Nanobody designs against Corynebacterium shikimate kinase

The target was shikimate kinase from Corynebacterium, an enzyme of the pathway that supplies aromatic amino acids.

Target sequence: MSYQSLIYLVGPPGAGKTTIGRRLASALSTTFIDTDERLAHSFGMPCGEIIRTRGLAEFRQAEAEVIRNTLAETGIVSLGGGAVETPAVRDMLREHTVVWLDVSPAEGVRRTSGDTNRPLLAADDPLARYIALRESRTPLYSDLCDMRVRTDQCSPQQAVAKILNWCEDHPDTHPPTTNPEALEHGETVF

Starting nanobody: EVQLVESGGGTVQPGGSLRLSCEVSGTIFDSLFLGWDRQAPGKQRELVATILHDGRTVYADSVKGRFAISRDKDKNTVYLEMNNLKPEDTAVYYCDVWNPYSPGPLRAESWGQGTQVTVSS

Folding the sequences together gives this model.
Amino acid sequence: MSYQSLIYLVGPPGAGKTTIGRRLASALSTTFIDTDERLAHSFGMPCGEIIRTRGLAEFRQAEAEVIRNTLAETGIVSLGGGAVETPAVRDMLREHTVVWLDVSPAEGVRRTSGDTNRPLLAADDPLARYIALRESRTPLYSDLCDMRVRTDQCSPQQAVAKILNWCEDHPDTHPPTTNPEALEHGETVF
Amino acid sequence: EVQLVESGGGTVQPGGSLRLSCEVSGTIFDSLFLGWDRQAPGKQRELVATILHDGRTVYADSVKGRFAISRDKDKNTVYLEMNNLKPEDTAVYYCDVWNPYSPGPLRAESWGQGTQVTVSS
């Protein structure tokens, strides 16, 4: 059913949620769902602009509703970095597989900057901002996740392999009617 | 559209105190993160203090325990209280606003003109 086929990806910007999520979805022959893209589509504007024009409270409410709707779907679901700050979101995720994709602050800044040799257009300190944001959210990722993958310490292929191996060792189970033999017995098409 | 106006800079002796103020307009005040940066002569700009959307504060190690960032929603103003000032704190101080939900690097979206702080021995 839908809950057996859901994997949620959490983590800071630049941790690889999109890259790893798409590869994982391809490997499992399922869909990739980006909740930030759904939010942006729903409002007709990028998420940063939604927050600037509508405010954080309205954004968090809409974000939680988008995530709630994914509970009835199948796929790999990438969450915005701050989604876990909402208690209702944390409650929804507790019954599902949650993978924390993580990265060093230096590498996270480099990946979100696009090109490490491009000079900054204005004096700025994005590393300090990244550290501040990541440190505020790390306890929430740690408390929720079933596993953590350091995407700065392996290739995307290796990250996907680690997640797949974990899933094989911890198959989803249904309420009491689930038969483990049925999950292994030809009904699961890989 | 976001406008930031700093004030409160000046010259003080070592050990002195200053309070910087920054009036913010053109945005929903509590929806973005607010901060203070500084740039000393010949140095890169550095984040000194920031206040996150939930009110938590983060400081550079060099100012921890001496500086305090706060905000006043009713006045759309962010403050930096600077105590026990040292010659090393001499810099232009910039108020900034940043949005962790924008794509790309976590850079300031806007900043003010800056206010000079000079700590002379």

The site spanned the target's helical stretch from Pro126 to Leu140, the loop before it, Glu85, and the region from Gly48 to Arg60. All structures and binding outcomes here were computed, and none was checked by experiment. Numbering is sequential along each chain rather than by an antibody scheme. Each mutant was built on the best nanobody so far, called the template, and compared with it.

Thr50→Val in CDR2 was predicted to weaken binding. Both side chains only grazed target Ala132, so replacing the hydroxyl with a methyl bought no new packing. Elsewhere a salt bridge formed and a backbone hydrogen bond disappeared, leaving no clear explanation.

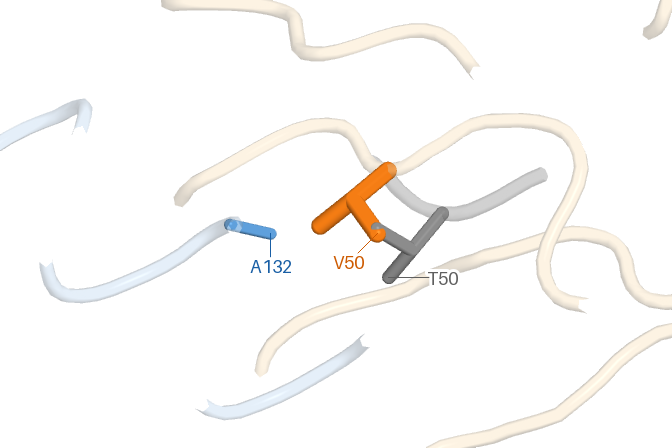
Thr50→Val near target Ala132, with the old side chain gray, the new one orange and target residues blue. Dashes in these pictures mark polar contacts in a single prediction; the text goes by what most predictions agree on, which may be fewer bonds.

Ile28→Thr + Ser102→Gly was predicted to be severely damaging. In CDR1, Ile28 had rested against target Thr53 and Arg54, whereas the smaller threonine just brushed Gly55. In CDR3, glycine could not keep the serine's hydrogen bond to target Arg52. Either loss may have mattered.

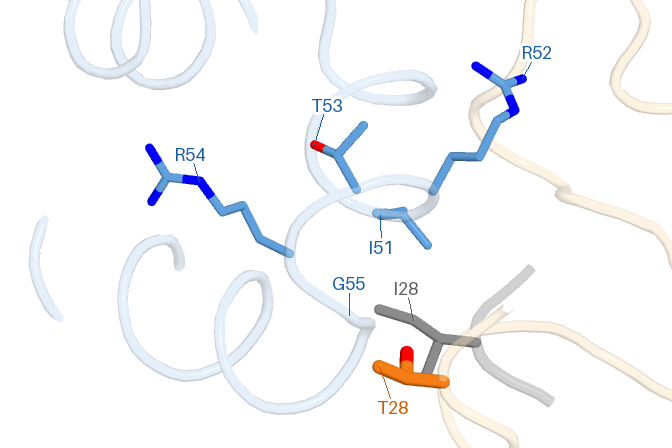
Ile28→Thr beside target residues Ile51 to Gly55.

Asp96→Tyr, at the base of CDR3, was computed to be unfavorable. Tyrosine lay against target Arg129 and hydrogen-bonded to it, but the aspartate's salt bridge was gone, as was that from framework Asp37. The bulky ring may have crowded the arginine's other partners.

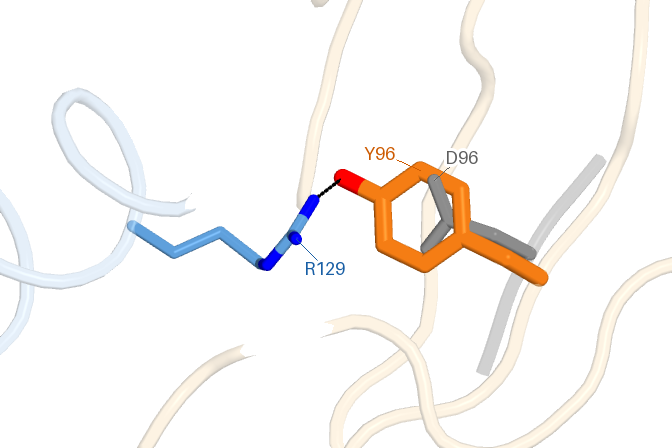
Asp96→Tyr with target Arg129.

Phe33→Tyr + Leu52→Ala + Asp96→Asn + Tyr101→Glu was predicted to strengthen binding, and this mutant became the template. The pose shifted. Glu101 in CDR3 kept the tyrosine's contact with target Ile51 and formed salt bridges with Arg60 and Arg137, a natural match for a carboxylate. Tyr33 in CDR1 added hydrogen bonds to target Glu85 and Ser136. Asn96 held target Arg129 by a hydrogen bond instead of a salt bridge, and Ala52 gave up only glancing contacts. This mutant alone could not apportion the gain.

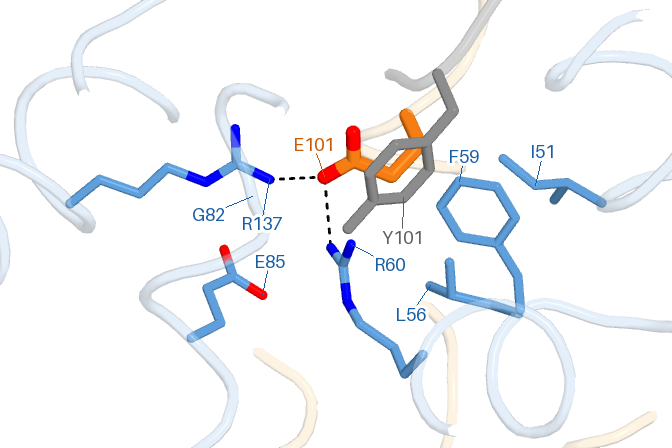
Tyr101→Glu among target Ile51, Arg60 and Arg137.

Asn99→Asp + Pro100→Leu in CDR3 was predicted to impair binding greatly. Asp99 found no stable partner, and Leu100 touched target Leu133 where proline had touched Leu56. Neighboring Glu101 lost its packing against target Leu56 and Arg60, suggesting a disturbed loop.

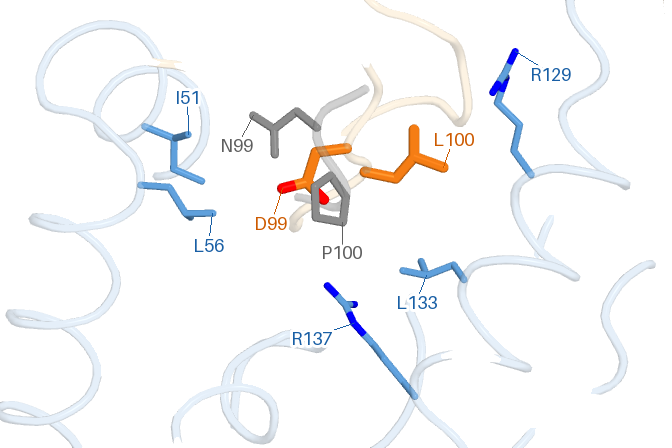
Asn99→Asp + Pro100→Leu near target Ile51, Leu56 and Leu133.

With Ser31→Asn + Asp54→Asn, binding was predicted to weaken. Asn31 in CDR1 lay against target Leu56 and Ala57 but lacked the serine's hydrogen bond to the Ala57 backbone. In CDR2, Asn54 drifted from target Glu85, and nearby Arg56 lost its salt bridge to that glutamate. These polar losses plausibly contributed.

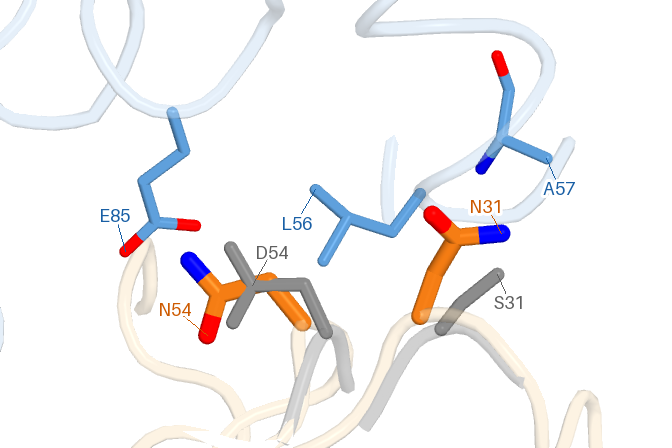
Ser31→Asn + Asp54→Asn with target Leu56, Ala57 and Glu85.

Tyr33→Phe + Val58→Ala + Asn96→Asp + Glu101→Tyr was predicted to be damaging. In a shifted pose, Asp96 regained its salt bridge to target Arg129, but Tyr101 traded the salt bridges to Arg60 and Arg137 for hydrogen bonds to Arg60 and Glu63. Phe33 lacked the tyrosine's hydrogen bonds, and the shorter Ala58 in CDR2 no longer reached target Glu135 or Ser136. No single cause could be separated out.

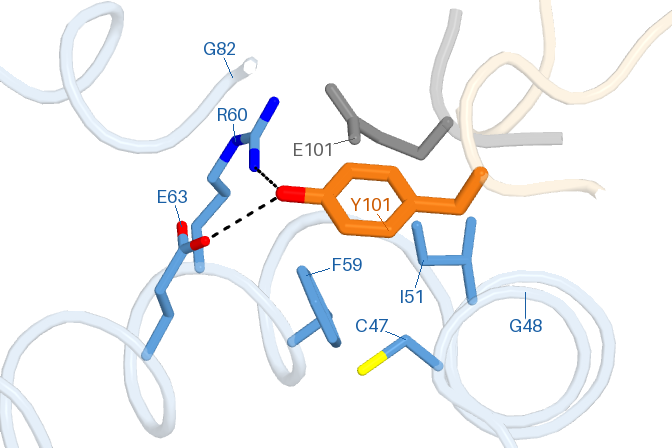
Glu101→Tyr among target Cys47, Ile51, Phe59, Arg60 and Glu63.

Trp98→His + Glu101→Asp in CDR3 was predicted to be tolerated, with about the same result as the template, which was kept. Histidine stayed against target Arg129 but missed Leu133. Aspartate lost the glutamate's packing yet still paired with target Arg60 and Arg137, hinting that charge mattered more than length here.

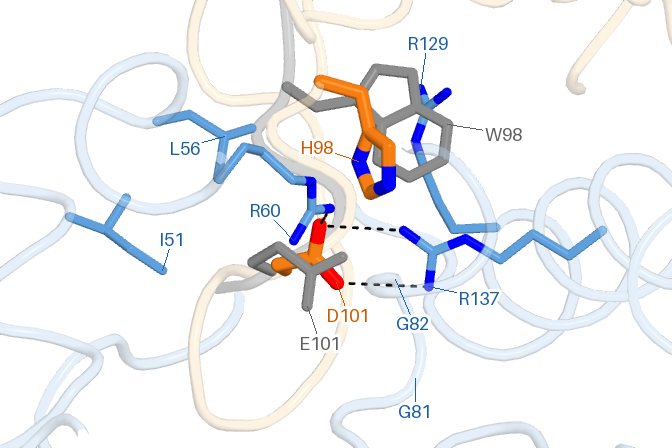
Trp98→His + Glu101→Asp with target Arg60, Arg129 and Arg137.

Leu32→Tyr + Pro100→Ala was predicted to improve binding and was carried forward as the template. Leu32 in CDR1 had made no lasting contact, while the larger tyrosine reached target Leu56. Position 100 moved from that leucine to target Leu133, so together the new residues covered both hydrophobic side chains.

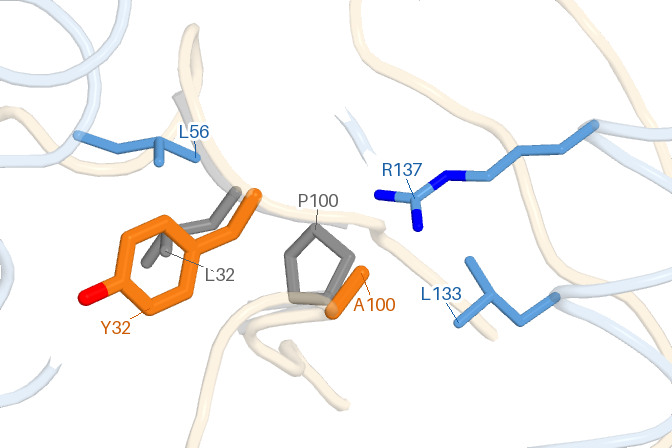
Leu32→Tyr + Pro100→Ala with target Leu56 and Leu133.

Tyr33→Phe + Asp54→Gly + Arg56→Thr + Glu101→Asp was computed to be unfavorable. The binder's Arg56 had formed a salt bridge with target Glu85, hydrogen-bonded to Ser136 and lain against Leu140, whereas threonine merely touched Ser136. With Phe33 also unable to hydrogen-bond and Gly54 out of contact, this polar patch was largely abandoned, a plausible cause. Asp101 kept its salt bridges but lost packing.

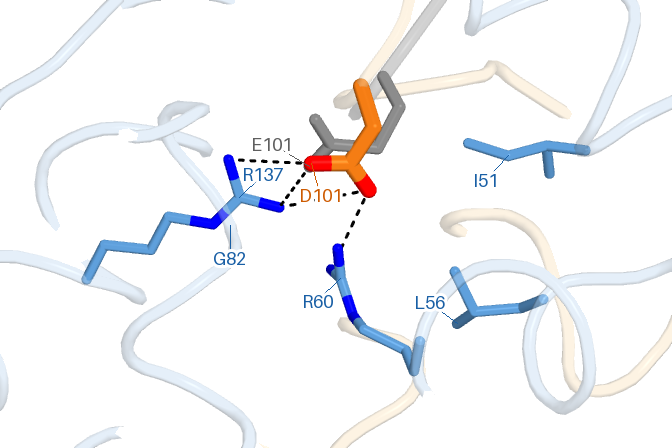
Glu101→Asp near target Ile51, Leu56, Arg60 and Arg137.

A large loss of binding was predicted for Ser31→Gly + Tyr33→Asn + Thr50→Val + Glu109→Asp. Asn33 scarcely reached target Leu133, which the aromatic ring had covered, and Gly31 loosened contact with target Leu56. Positions 50 and 109 contributed little before or after. The pose shifted and the binder's Arg56 lost its salt bridge to target Glu85, perhaps because the smaller CDR1 side chains no longer held the nanobody in place.

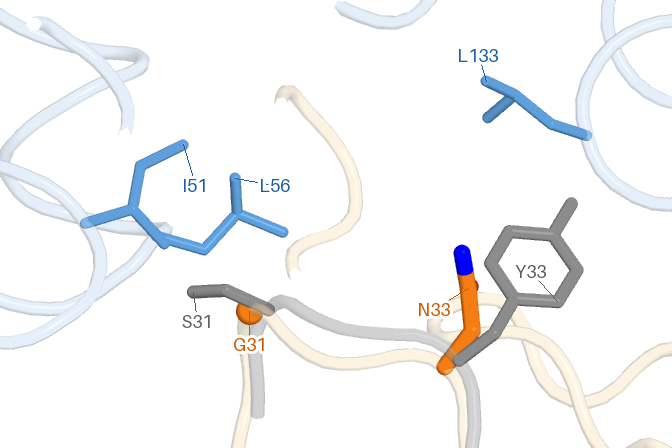
Tyr33→Asn + Ser31→Gly near target Ile51, Leu56 and Leu133, with the old binder laid onto the new pose.

Trp98→Asp + Leu106→Asp in CDR3 was predicted to weaken binding drastically, and the complex could not be modelled reliably. Both original residues had pressed against target Arg129 and Leu133, with Leu106 also meeting Tyr130. Burying carboxylates on this largely nonpolar surface would probably be costly despite the nearby arginine.

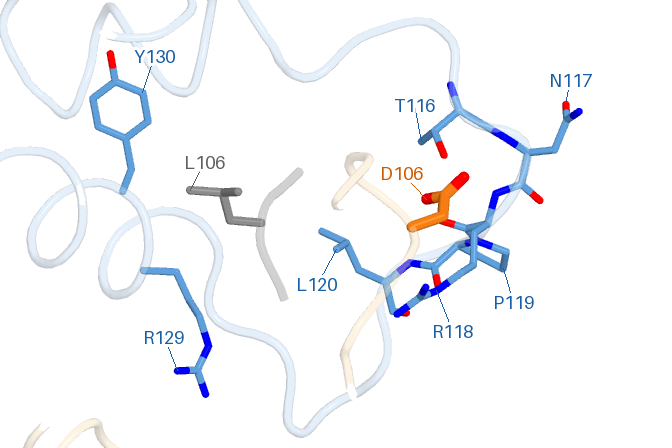
Leu106→Asp near target Leu120, Arg129 and Tyr130, with the mutant laid onto the template's pose.

Trp98→Tyr was predicted to impair binding. The smaller ring kept contact with target Arg129 but lost Leu133, which may explain the result. Histidine had lost the same contact without a net penalty, however, albeit alongside another substitution and in an earlier template.

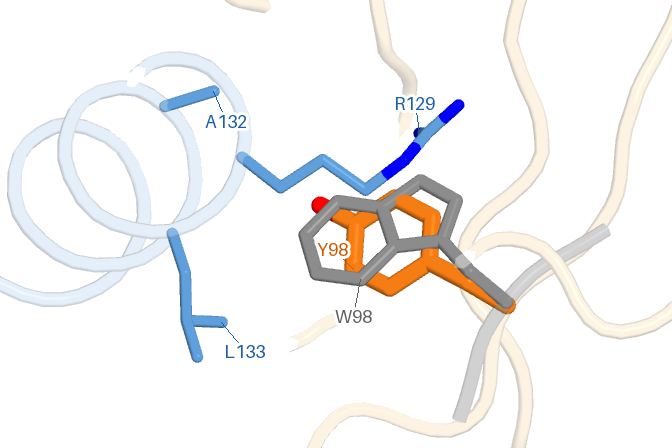
Trp98→Tyr with target Arg129, Ala132 and Leu133.

Tyr33→Phe + Ala100→Pro was computed to be unfavorable. Phe33 stayed against target Leu133 and Ser136 but lost the hydrogen bonds to Glu85 and Ser136. Proline touched target Leu133 as alanine had, while farther along the binder Arg107 lost its salt bridge to target Asp124 and Trp111 left Ala123.

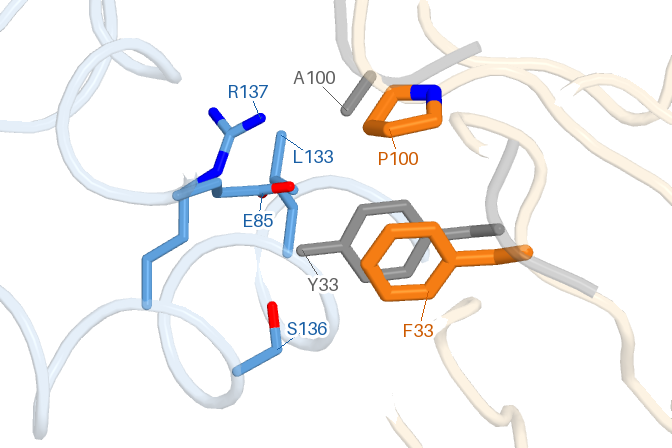
Tyr33→Phe + Ala100→Pro with target Glu85, Leu133, Ser136 and Arg137.

Tyr33→Phe alone was predicted to be advantageous and gave the new template. The ring remained against target Leu133 and Ser136, and with the hydroxyl gone, His53 in CDR2 hydrogen-bonded to target Glu85 instead. Histidine may simply have been the better partner. The comparison also implicated Pro100 in the preceding mutant's decline, possibly through its constraint on the loop, and suggested that earlier mutants containing Tyr33→Phe had suffered from their other substitutions.

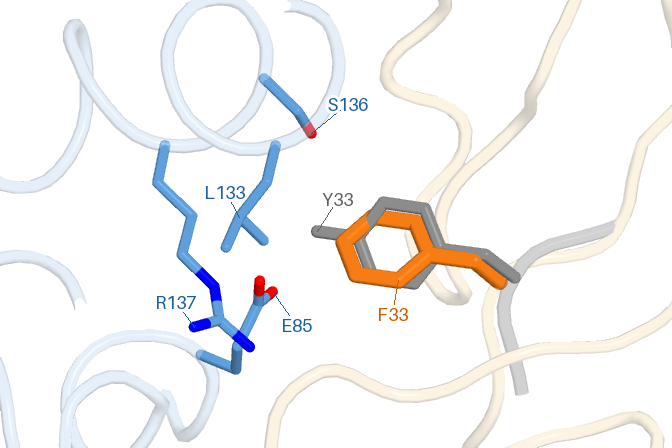
Tyr33→Phe with target Glu85, Leu133, Ser136 and Arg137.

Glu101→Tyr was predicted to be strongly damaging. Tyrosine nestled against target Ile51, Phe59 and Arg60 and hydrogen-bonded to Arg60 and the Gly82 backbone, but the salt bridges to Arg60 and Arg137 vanished. The binder's Tyr32 and His53 also lost contacts. Made alone, this substitution supported the inference that these arginines call for a negative charge, which neutral contacts could not replace.

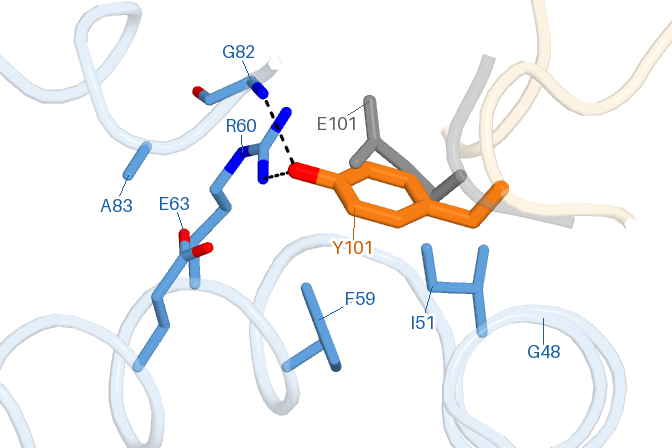
Glu101→Tyr among target Ile51, Phe59, Arg60 and Gly82.

The best design overall was the template made by Tyr33→Phe alone, with a confidently modelled interface and predicted binding far better than at the start. It differed from the starting nanobody by Leu32→Tyr + Leu52→Ala + Asp96→Asn + Pro100→Ala + Tyr101→Glu.

Final nanobody: EVQLVESGGGTVQPGGSLRLSCEVSGTIFDSYFLGWDRQAPGKQRELVATIAHDGRTVYADSVKGRFAISRDKDKNTVYLEMNNLKPEDTAVYYCNVWNAESPGPLRAESWGQGTQVTVSS

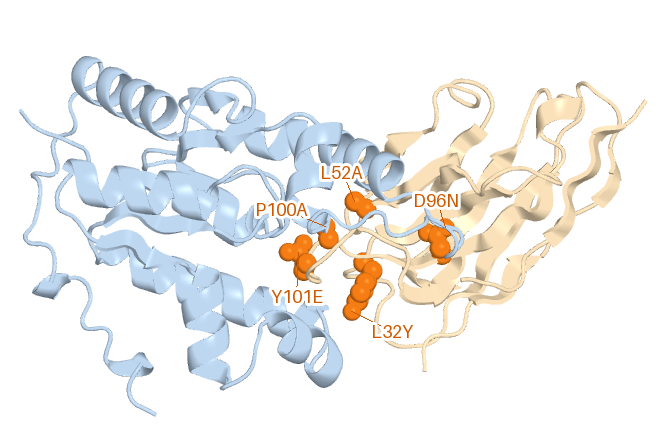
The final complex, with the target pale blue, the binder pale orange and side chains that differ from the start as orange spheres.

The predictions favored, most clearly, an acidic residue at binder position 101 facing target Arg60 and Arg137, with glutamate adding packing that aspartate lacked. Around target Arg129 and Leu133 they favored hydrophobic cover from Phe33, Trp98 and Leu106, with alanine rather than proline at position 100. Tyr32 against target Leu56, His53 and Arg56 at target Glu85, Val58 along the helix and Asp37 opposite Arg129 completed the favored interface, though none was tested alone. The predictions argued against tyrosine at positions 33, 96, 98 and 101 and valine at position 50. On the evidence of combined substitutions, they also discouraged shrinking the residues at positions 33 and 56 or placing carboxylates at 98 and 106.